Designing a minibinder for the gliding motility lipoprotein GldH

This site on GldH poses a mixed chemical problem. It offers an exposed strand edge beside a sheet face where hydrophobic, polar and charged side chains lie close together, so a binder must cover the greasy patches while making up for the water it strips from polar groups.

Target sequence: MKKFYLIIIIVIIAIDTQSCKDKETIIYEKEILLNNNLWAKNEIIKFNFNINDTSKIYSCLIKIKIDTNYTYNKFIFSTTLKTPDGSYRQSGFETQIDEDYKQKFIDKEEGVMIIEKEIYNNVKFKEKGEYEIGVMHNLPQDIFNVRSVEVKVIEGRG

Starting binder, 65 residues: MKIELDNSKEILKEGLERQLKQIIKDPKIVEKILKEAELFFFKDDDGDNQMEFDYDEKGKPKLLN

In silico complex, binder last:
């Protein structure tokens, strides 16, 4: 969010550091396609990634692609983050789906609505190792018209 | 026209229970987590329900970050 942290230091090292923008590095990106656009009740979709540098900050984004025929006015889902030492962070989210056919997040080339949530914003992971994000929808029945779930982990400046 | 979900906090709670039961075998620990998790529901900037709760491998509350 704020990119002030090292601008002064970079200026000292070289002229190019003064005008350089910090690059966000995608360290993990995976999209899992759902069979027959069906997300079963209690089905947890899992994404495993590694953190090698605990001095950096990270952000995690989830994208869920749904058909415009998706039934409900909300999309409600939960995530777990399992740490290398076996601890958990549980999160739950809801997103409003445009009720009046105003579709803000349509991917024109794919004909879908995209639900995007930044589930972690500029966080540090205190352990090196393998992390697992599990994603589950919260409705008490199978849901249809969900094409995919994607997780992206972005390394920012330390 | 979309079907209205007007009980989304309850839906979040029910999904939390179902997900916890897949992670933690002891039902007494699951019940304890669910009871404490109520304190960690809040509204985001758009007014949507959100929750966040940390726990260890034995189900005890903790702060991860």
């Amino acid at each position: 969010m704020k990119k002030f942290y090292l601008i002064i230091i970079i200026v000292i090292i070289a002229i190019d550091t003064q005008s350089c923008k910090d690059k966000e590095t995608i360290i993990y990106e995976k999209e899992i396609l759902l069979n027959n656009n069906l997300w079963a009740k209690n089905e947890i979709i899992k994404f495993n990634f590694n953190i090698n540098d605990t001095s950096k900050i990270y952000s995690c984004l989830i994208k869920i692609k749904i058909d415009t025929n998706y039934t409900y006015n909300k999309f409600i889902f939960s995530t777990t983050l399992k740490t290398p030492d076996g601890s958990y962070r549980q999160s739950g989210f809801e997103t409003q789906i445009d009720e009046d056919y105003k579709q803000k997040f349509i991917d024109k080339e794919e004909g879908v609505m995209i639900i995007e949530k930044e589930i972690y914003n500029n966080v540090k992971f205190k352990e090196k190792g393998e992390y697992e994000i599990g994603v589950m929808h919260n409705l008490p029945q199978d849901i249809f018209n969900v094409r995919s779930v994607e997780v992206k982990v972005i390394e920012g400046r330390g | 026209m979309k079907i209205e979900l007007d009980n989304s906090k309850e839906i979040l709670k029910e999904g939390l229970e179902r997900q916890l039961k897949q992670i933690i075998k002891d039902p007494k620990i699951v019940e304890k987590i669910l009871k404490e998790a109520e304190l960690f529901f809040f509204k985001d900037d758009d007014g949507d329900n959100q929750m966040e709760f940390d726990y260890d491998e034995k189900g005890k509350p903790k702060l991860l970050n």

The binder meets the site mainly through its N-terminal loop, first helix and second strand. All structures and binding outcomes here are computed, not measured. Each variant changes the binder and is compared with the baseline, the best design so far.

1. Gain, loss or no change from aspartate 44 to threonine, aspartate 54 to proline and aspartate 56 to serine? A predicted loss. In the binder's strands, Asp44 and Asp54 form salt bridges with target Lys117 and Arg89, respectively, and both bridges disappear. Loop position 56 only grazes the target either way. Lost charge pairing or proline's poor fit in a strand could be responsible, but the changes are not separated.

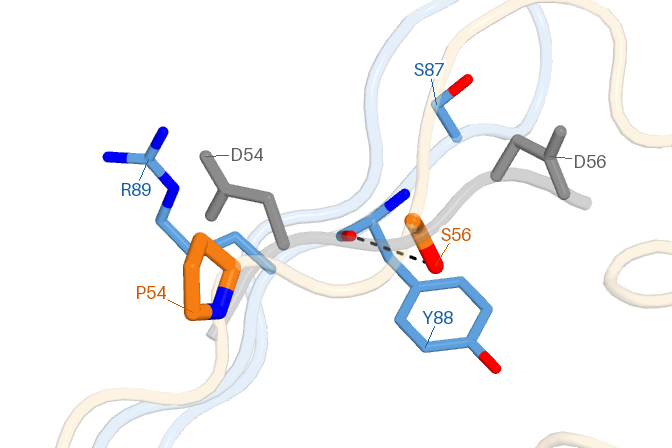
Aspartate 56 to serine and aspartate 54 to proline near target Ser87, Tyr88 and Arg89, with old side chains gray, new ones orange and target residues blue. These views use one predicted model apiece and draw its polar contacts as dashes; the text counts only contacts that most of the models share.

2. Is the phenylalanine 53 to proline variant an improvement or a regression over the baseline? A large predicted regression. Binder Phe53, in the second strand, shares a backbone hydrogen bond with target Gln90, whereas proline hardly reaches that residue. Proline has no amide hydrogen and restricts the backbone, so it probably disrupts the pairing of the strands.

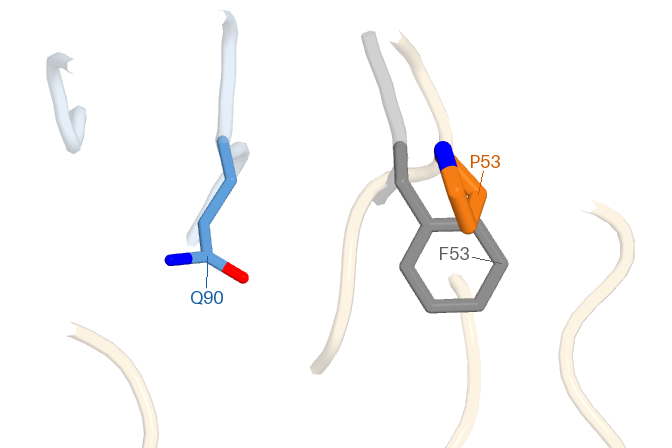
Phenylalanine 53 to proline beside target Gln90.

3. How does tyrosine 55 to glutamate alter the interaction? The modelled interaction is diminished. Binder Tyr55, further along the same strand, rests against target Tyr88, pairs with its backbone and hydrogen-bonds to target Gln90. Glutamate keeps none of these contacts, suggesting that a flexible, charged side chain is a poor substitute for a ring here.

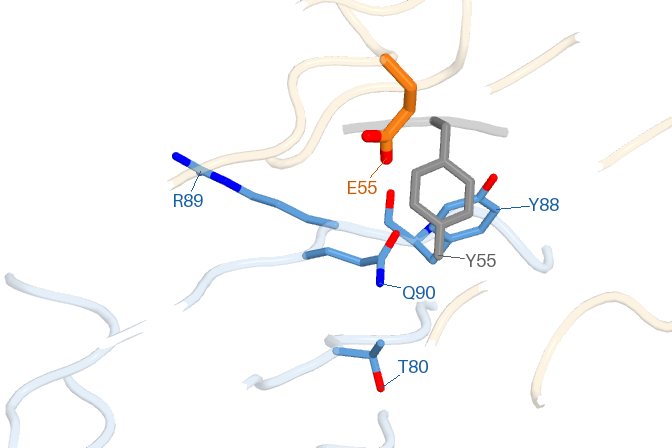
Tyrosine 55 to glutamate among target Thr80, Tyr88, Arg89 and Gln90.

4. How does predicted affinity respond to aspartate 54 to glutamate? It falls. Either acid at this strand position lies against target Arg89 and forms a salt bridge with it. Nearby binder Glu52 loses its packing against that arginine, but the contacts do not clearly explain the cost of one extra methylene.

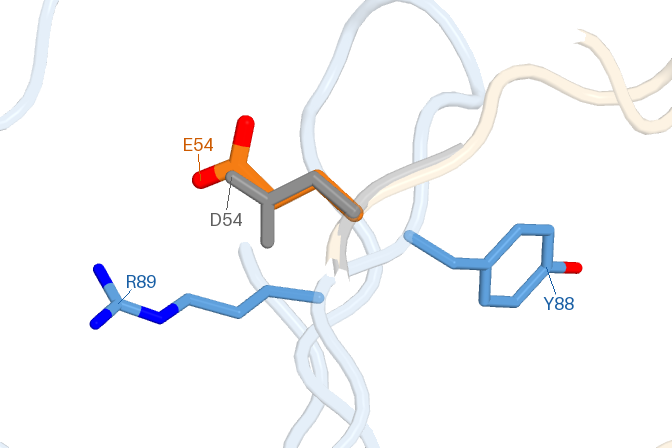
Aspartate 54 to glutamate beside target Tyr88 and Arg89.

5. What happens to binding with glutamate 4 to leucine, aspartate 56 to tryptophan and glutamate 57 to glutamine? It is predicted to deteriorate. All three sit in loops. Binder Glu4 and Glu57 lean on target Asn73 and Gly86, respectively, while their replacements make only glancing contact, as does the tryptophan. The added hydrophobic surface seems to find nowhere to bury itself.

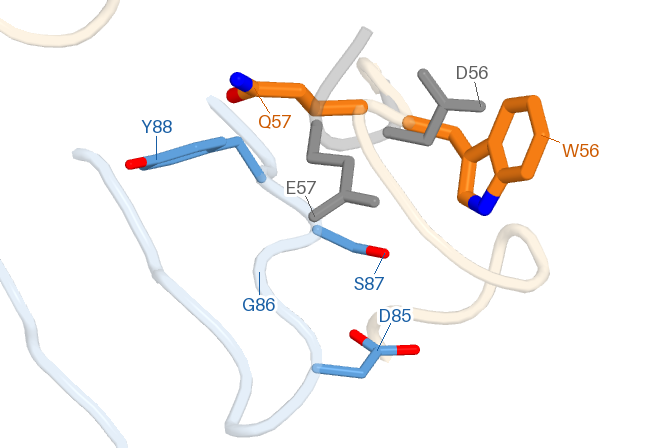
Glutamate 57 to glutamine and aspartate 56 to tryptophan near target Asp85, Gly86, Ser87 and Tyr88.

6. Gain, loss or no change from methionine 1 to phenylalanine? A computed loss. The terminal methionine has no lasting target contact, and the ring merely brushes target Thr71. Elsewhere, binder Gln19 loses a hydrogen bond to target Gln90, and binder Asn49 loses backbone pairing with target Glu94, so the effect may be indirect.

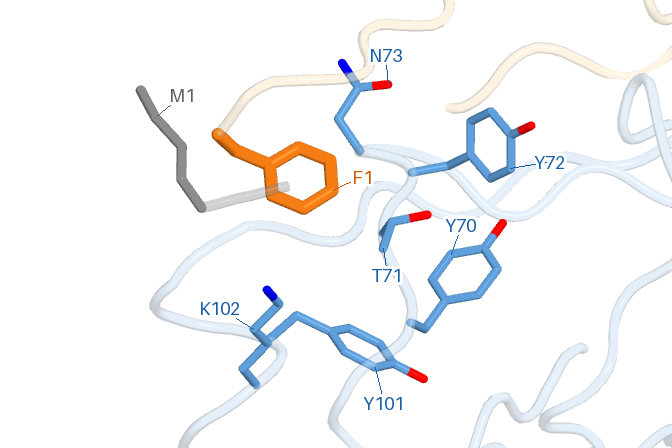
Methionine 1 to phenylalanine near target Tyr70, Thr71, Tyr72 and Asn73.

7. Is the arginine 18 to lysine variant an improvement or a regression? A predicted improvement, and it becomes the baseline. From the helix, binder Arg18 touches target Lys41 and hydrogen-bonds to target Asn42 and the backbone of Asn138 and Leu139. Lysine keeps only the Asn42 bond, so local contacts do not explain the gain. A shift in pose may contribute, since binder Leu5 now meets target Pro140 and binder Asp48 forms a salt bridge with target Lys117.

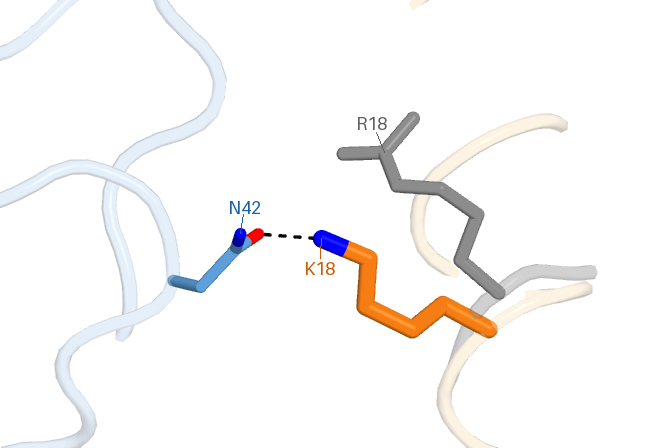
Arginine 18 to lysine beside target Asn42, with the old binder laid onto the new pose.

8. How do leucine 12 to methionine, aspartate 48 to asparagine and tyrosine 55 to phenylalanine alter the interaction? The modelled interaction is enhanced, and all three join the baseline. In the helix, Met12 keeps leucine's contacts with target Ile76 and Gly92 and also reaches Phe93. In the second strand, Asn48 gives up the salt bridge to target Lys117 but no longer puts a negative charge beside target Glu94, and it hydrogen-bonds to that residue's backbone. Binder Phe55 keeps its hold on target Tyr88 and adds packing against Gln90. Fuller packing and reduced repulsion are both plausible causes, though no single change can be credited.

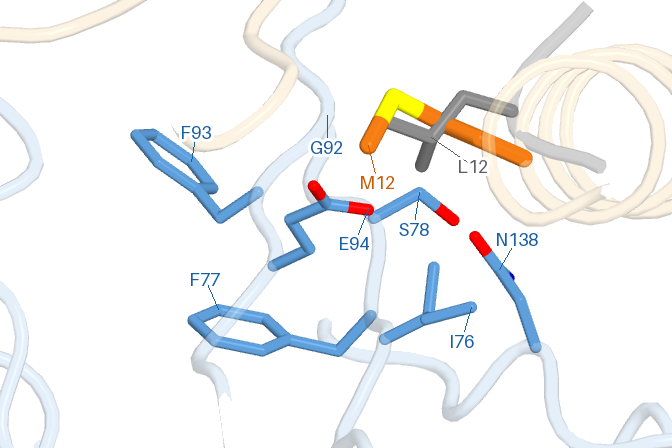
Leucine 12 to methionine among target Ile76, Gly92, Phe93 and Glu94.

9. How does predicted affinity respond to glutamine 19 to leucine, asparagine 49 to leucine and glutamate 52 to aspartate? It falls sharply. From the helix, binder Gln19 hydrogen-bonds to target Ser78 and the backbone of Gly134; leucine fills similar space without those bonds. On the strand, Leu49 loses asparagine's side-chain bond to target Glu94, and Asp52 trades target Arg89 for Ser91. Covering polar groups with hydrocarbon is a likely cost.

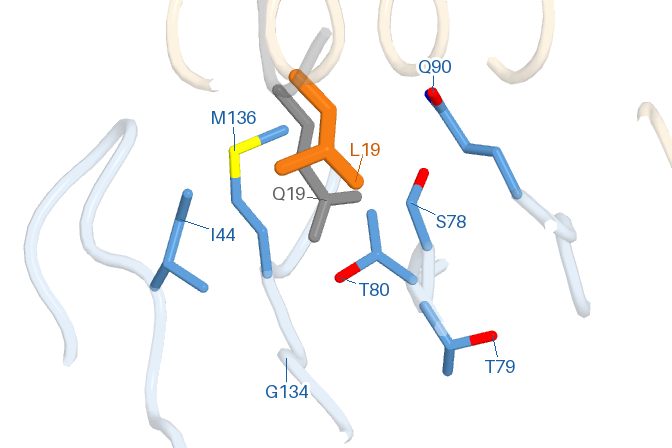
Glutamine 19 to leucine among target Ile44, Ser78, Thr80, Gly134 and Met136.

10. What happens to binding with lysine 18 to arginine, glutamate 52 to aspartate and aspartate 54 to phenylalanine? It is expected to stay about level, and the baseline stands. Binder Arg18 regains its bonds to target Asn42, Asn138 and Leu139. Binder Phe54 loses the salt bridge to target Arg89 but spreads over Thr83, Ser87, Tyr88 and Arg89, while binder Asp52 keeps a bridge to that arginine. Gains and losses may cancel.

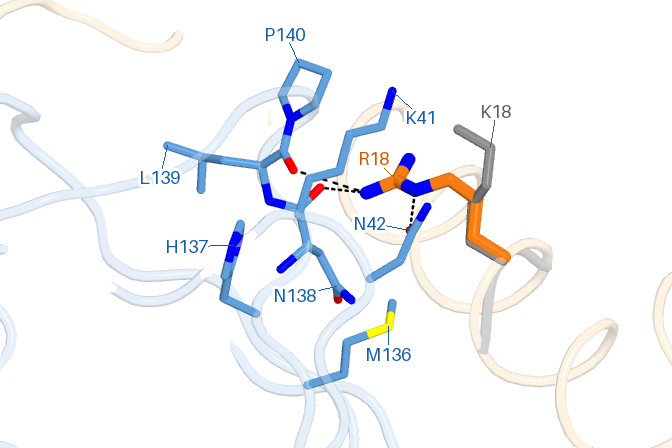
Lysine 18 to arginine near target Lys41, Asn42, Asn138 and Leu139.

11. Gain, loss or no change from glutamate 52 to aspartate alone? Essentially no predicted change, so glutamate stays. The shorter acid exchanges packing and a salt bridge with target Arg89 for a hydrogen bond to target Ser91, apparently an even trade. This points to the leucines as the likelier trouble in variant 9.

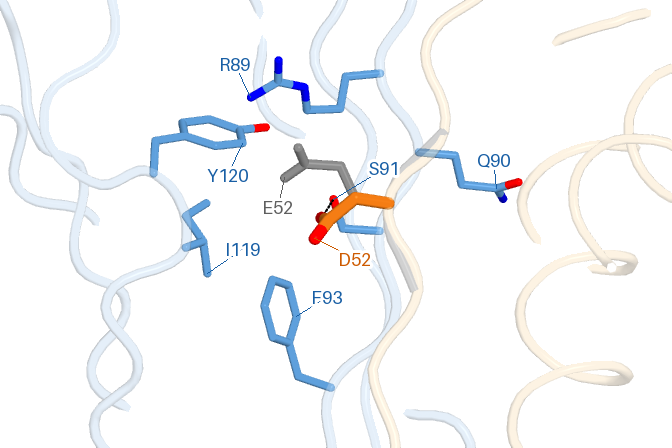
Glutamate 52 to aspartate near target Arg89 and Ser91.

12. Is the variant with lysine 18 to proline, glutamate 57 to tyrosine and lysine 62 to glutamate an improvement or a regression? A large predicted regression. Binder Pro18 still touches target Asn42 but may distort the helix. In the binder's loops, Tyr57 loses an already faint contact, and Glu62 forfeits lysine's salt bridge to target Asp85 and hydrogen bond to Ser87. Helix strain and charge reversal could each contribute.

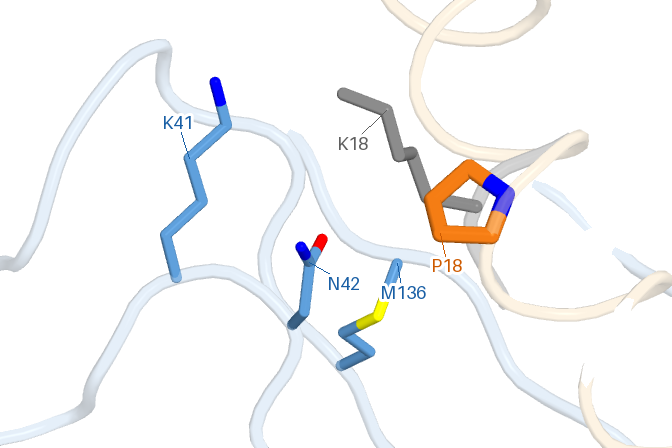
Lysine 18 to proline near target Lys41, Asn42 and Met136.

13. How do aspartate 45 to leucine, glutamate 52 to tyrosine and phenylalanine 55 to glutamine alter the interaction? The modelled interaction is greatly diminished. Binder loop position 45 has no stable partner before or after. Binder Tyr52 rests on target Ser91 in place of the Arg89 salt bridge, and binder Gln55 loses both packing and backbone pairing with target Tyr88. As in variant 3, removing the ring at 55 is a likely cause.

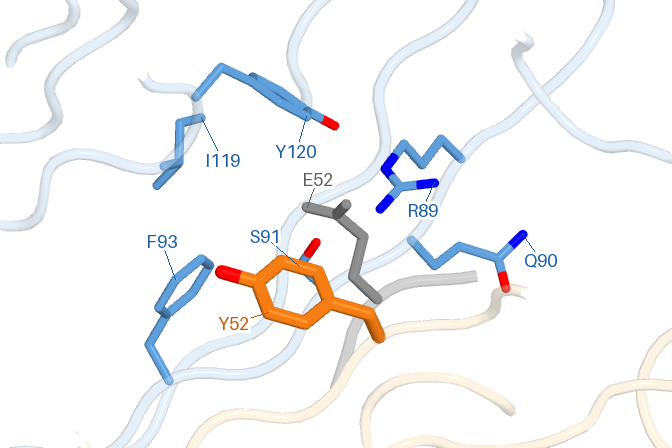
Glutamate 52 to tyrosine near target Arg89, Ser91 and Phe93.

14. How does predicted affinity respond to lysine 18 to tryptophan, glutamine 19 to asparagine and isoleucine 24 to histidine? It falls. Binder Trp18 extends its packing from target Asn42 to Ile44 and Met136, while binder His24, in a loop, loses a marginal contact with target Tyr88. Binder Asn19 bonds to target Gln90 instead of Ser78 and Gly134, suggesting that the shorter amide lacks the reach.

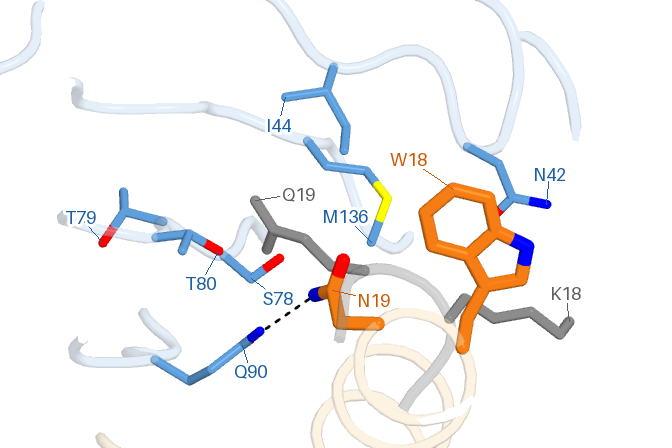
Glutamine 19 to asparagine and lysine 18 to tryptophan among target Asn42, Ile44, Ser78, Gln90 and Met136.

15. What happens to binding with isoleucine 3 to leucine, glutamine 19 to glutamate and phenylalanine 53 to leucine? It is predicted to deteriorate severely. Binder Leu3 preserves the loop's backbone bonds to target Thr71 and Asn73, and binder Leu53 preserves the strand's bond to target Gln90. Binder Glu19 leaves target Ser78 and Gly134 for Thr80 and Gln90. A carboxylate cannot donate hydrogen bonds as an amide does, making it the leading suspect, although the leucines may also matter.

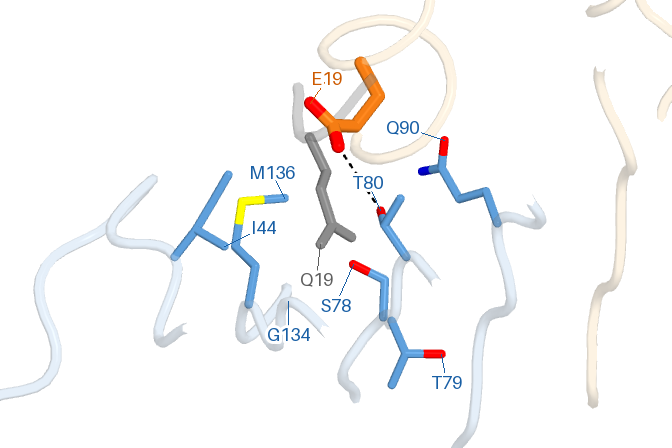
Glutamine 19 to glutamate among target Ser78, Thr80, Gln90 and Gly134.

16. Gain, loss or no change from asparagine 49 to arginine? A predicted loss. This strand position gains backbone pairing with target Glu94 but loses its side-chain hydrogen bond there, and no salt bridge forms. The short amide apparently fits better than a long side chain of complementary charge.

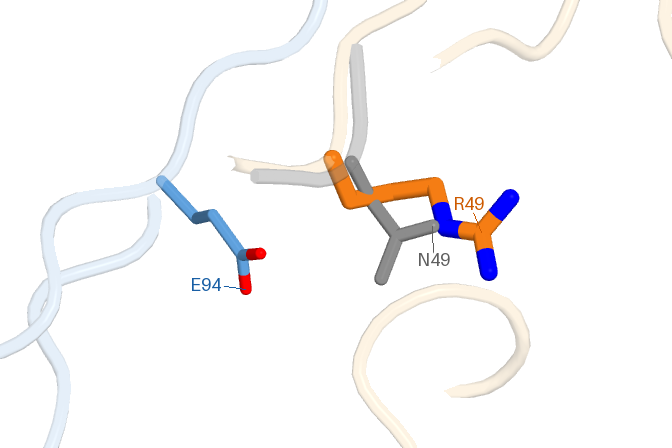
Asparagine 49 to arginine beside target Glu94.

The best design is variant 8, which carries leucine 12 to methionine, arginine 18 to lysine, aspartate 48 to asparagine and tyrosine 55 to phenylalanine. It is predicted to bind far better than the start, with a confidently modelled interface.

Final sequence: MKIELDNSKEIMKEGLEKQLKQIIKDPKIVEKILKEAELFFFKDDDGNNQMEFDFDEKGKPKLLN

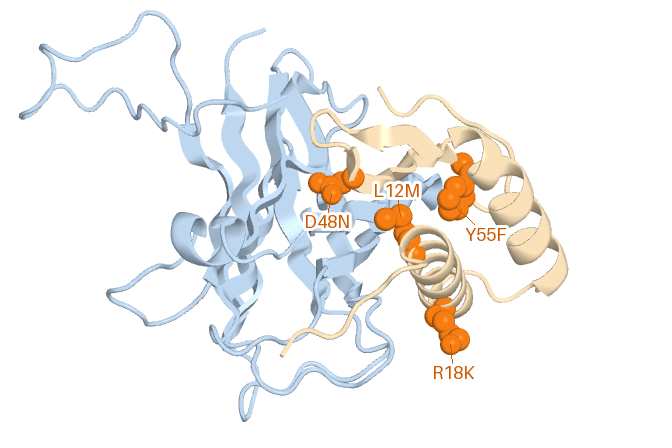
The final complex, with the target pale blue, the binder pale orange and side chains that differ from the start as orange spheres.

The predictions favor a binder strand whose positions 51, 53 and 55 pair with the backbone of target Gly92, Gln90 and Tyr88, supported by loop position 3 pairing with target Thr71 and Asn73. Along the strand, they favor an aromatic ring at 55, small neutral amides at 48 and 49 beside target Glu94, and an acid within reach of target Arg89. Either acid serves at 52, while aspartate is preferred to glutamate at 54.

On the helix, they favor a hydrophobic side chain such as methionine at 12, lysine at 18, and glutamine at 19 to reach target Ser78 and Gly134. Binder Asp44 and Lys62 supply outlying salt bridges to target Lys117 and Asp85. The predictions argue against proline in the paired strand and against polar replacements for the ring at 55. Less directly, through combined changes, they also discourage proline in the helix, replacing Gln19, reversing the charge at 62 and adding bulky loop residues that have nothing to rest against.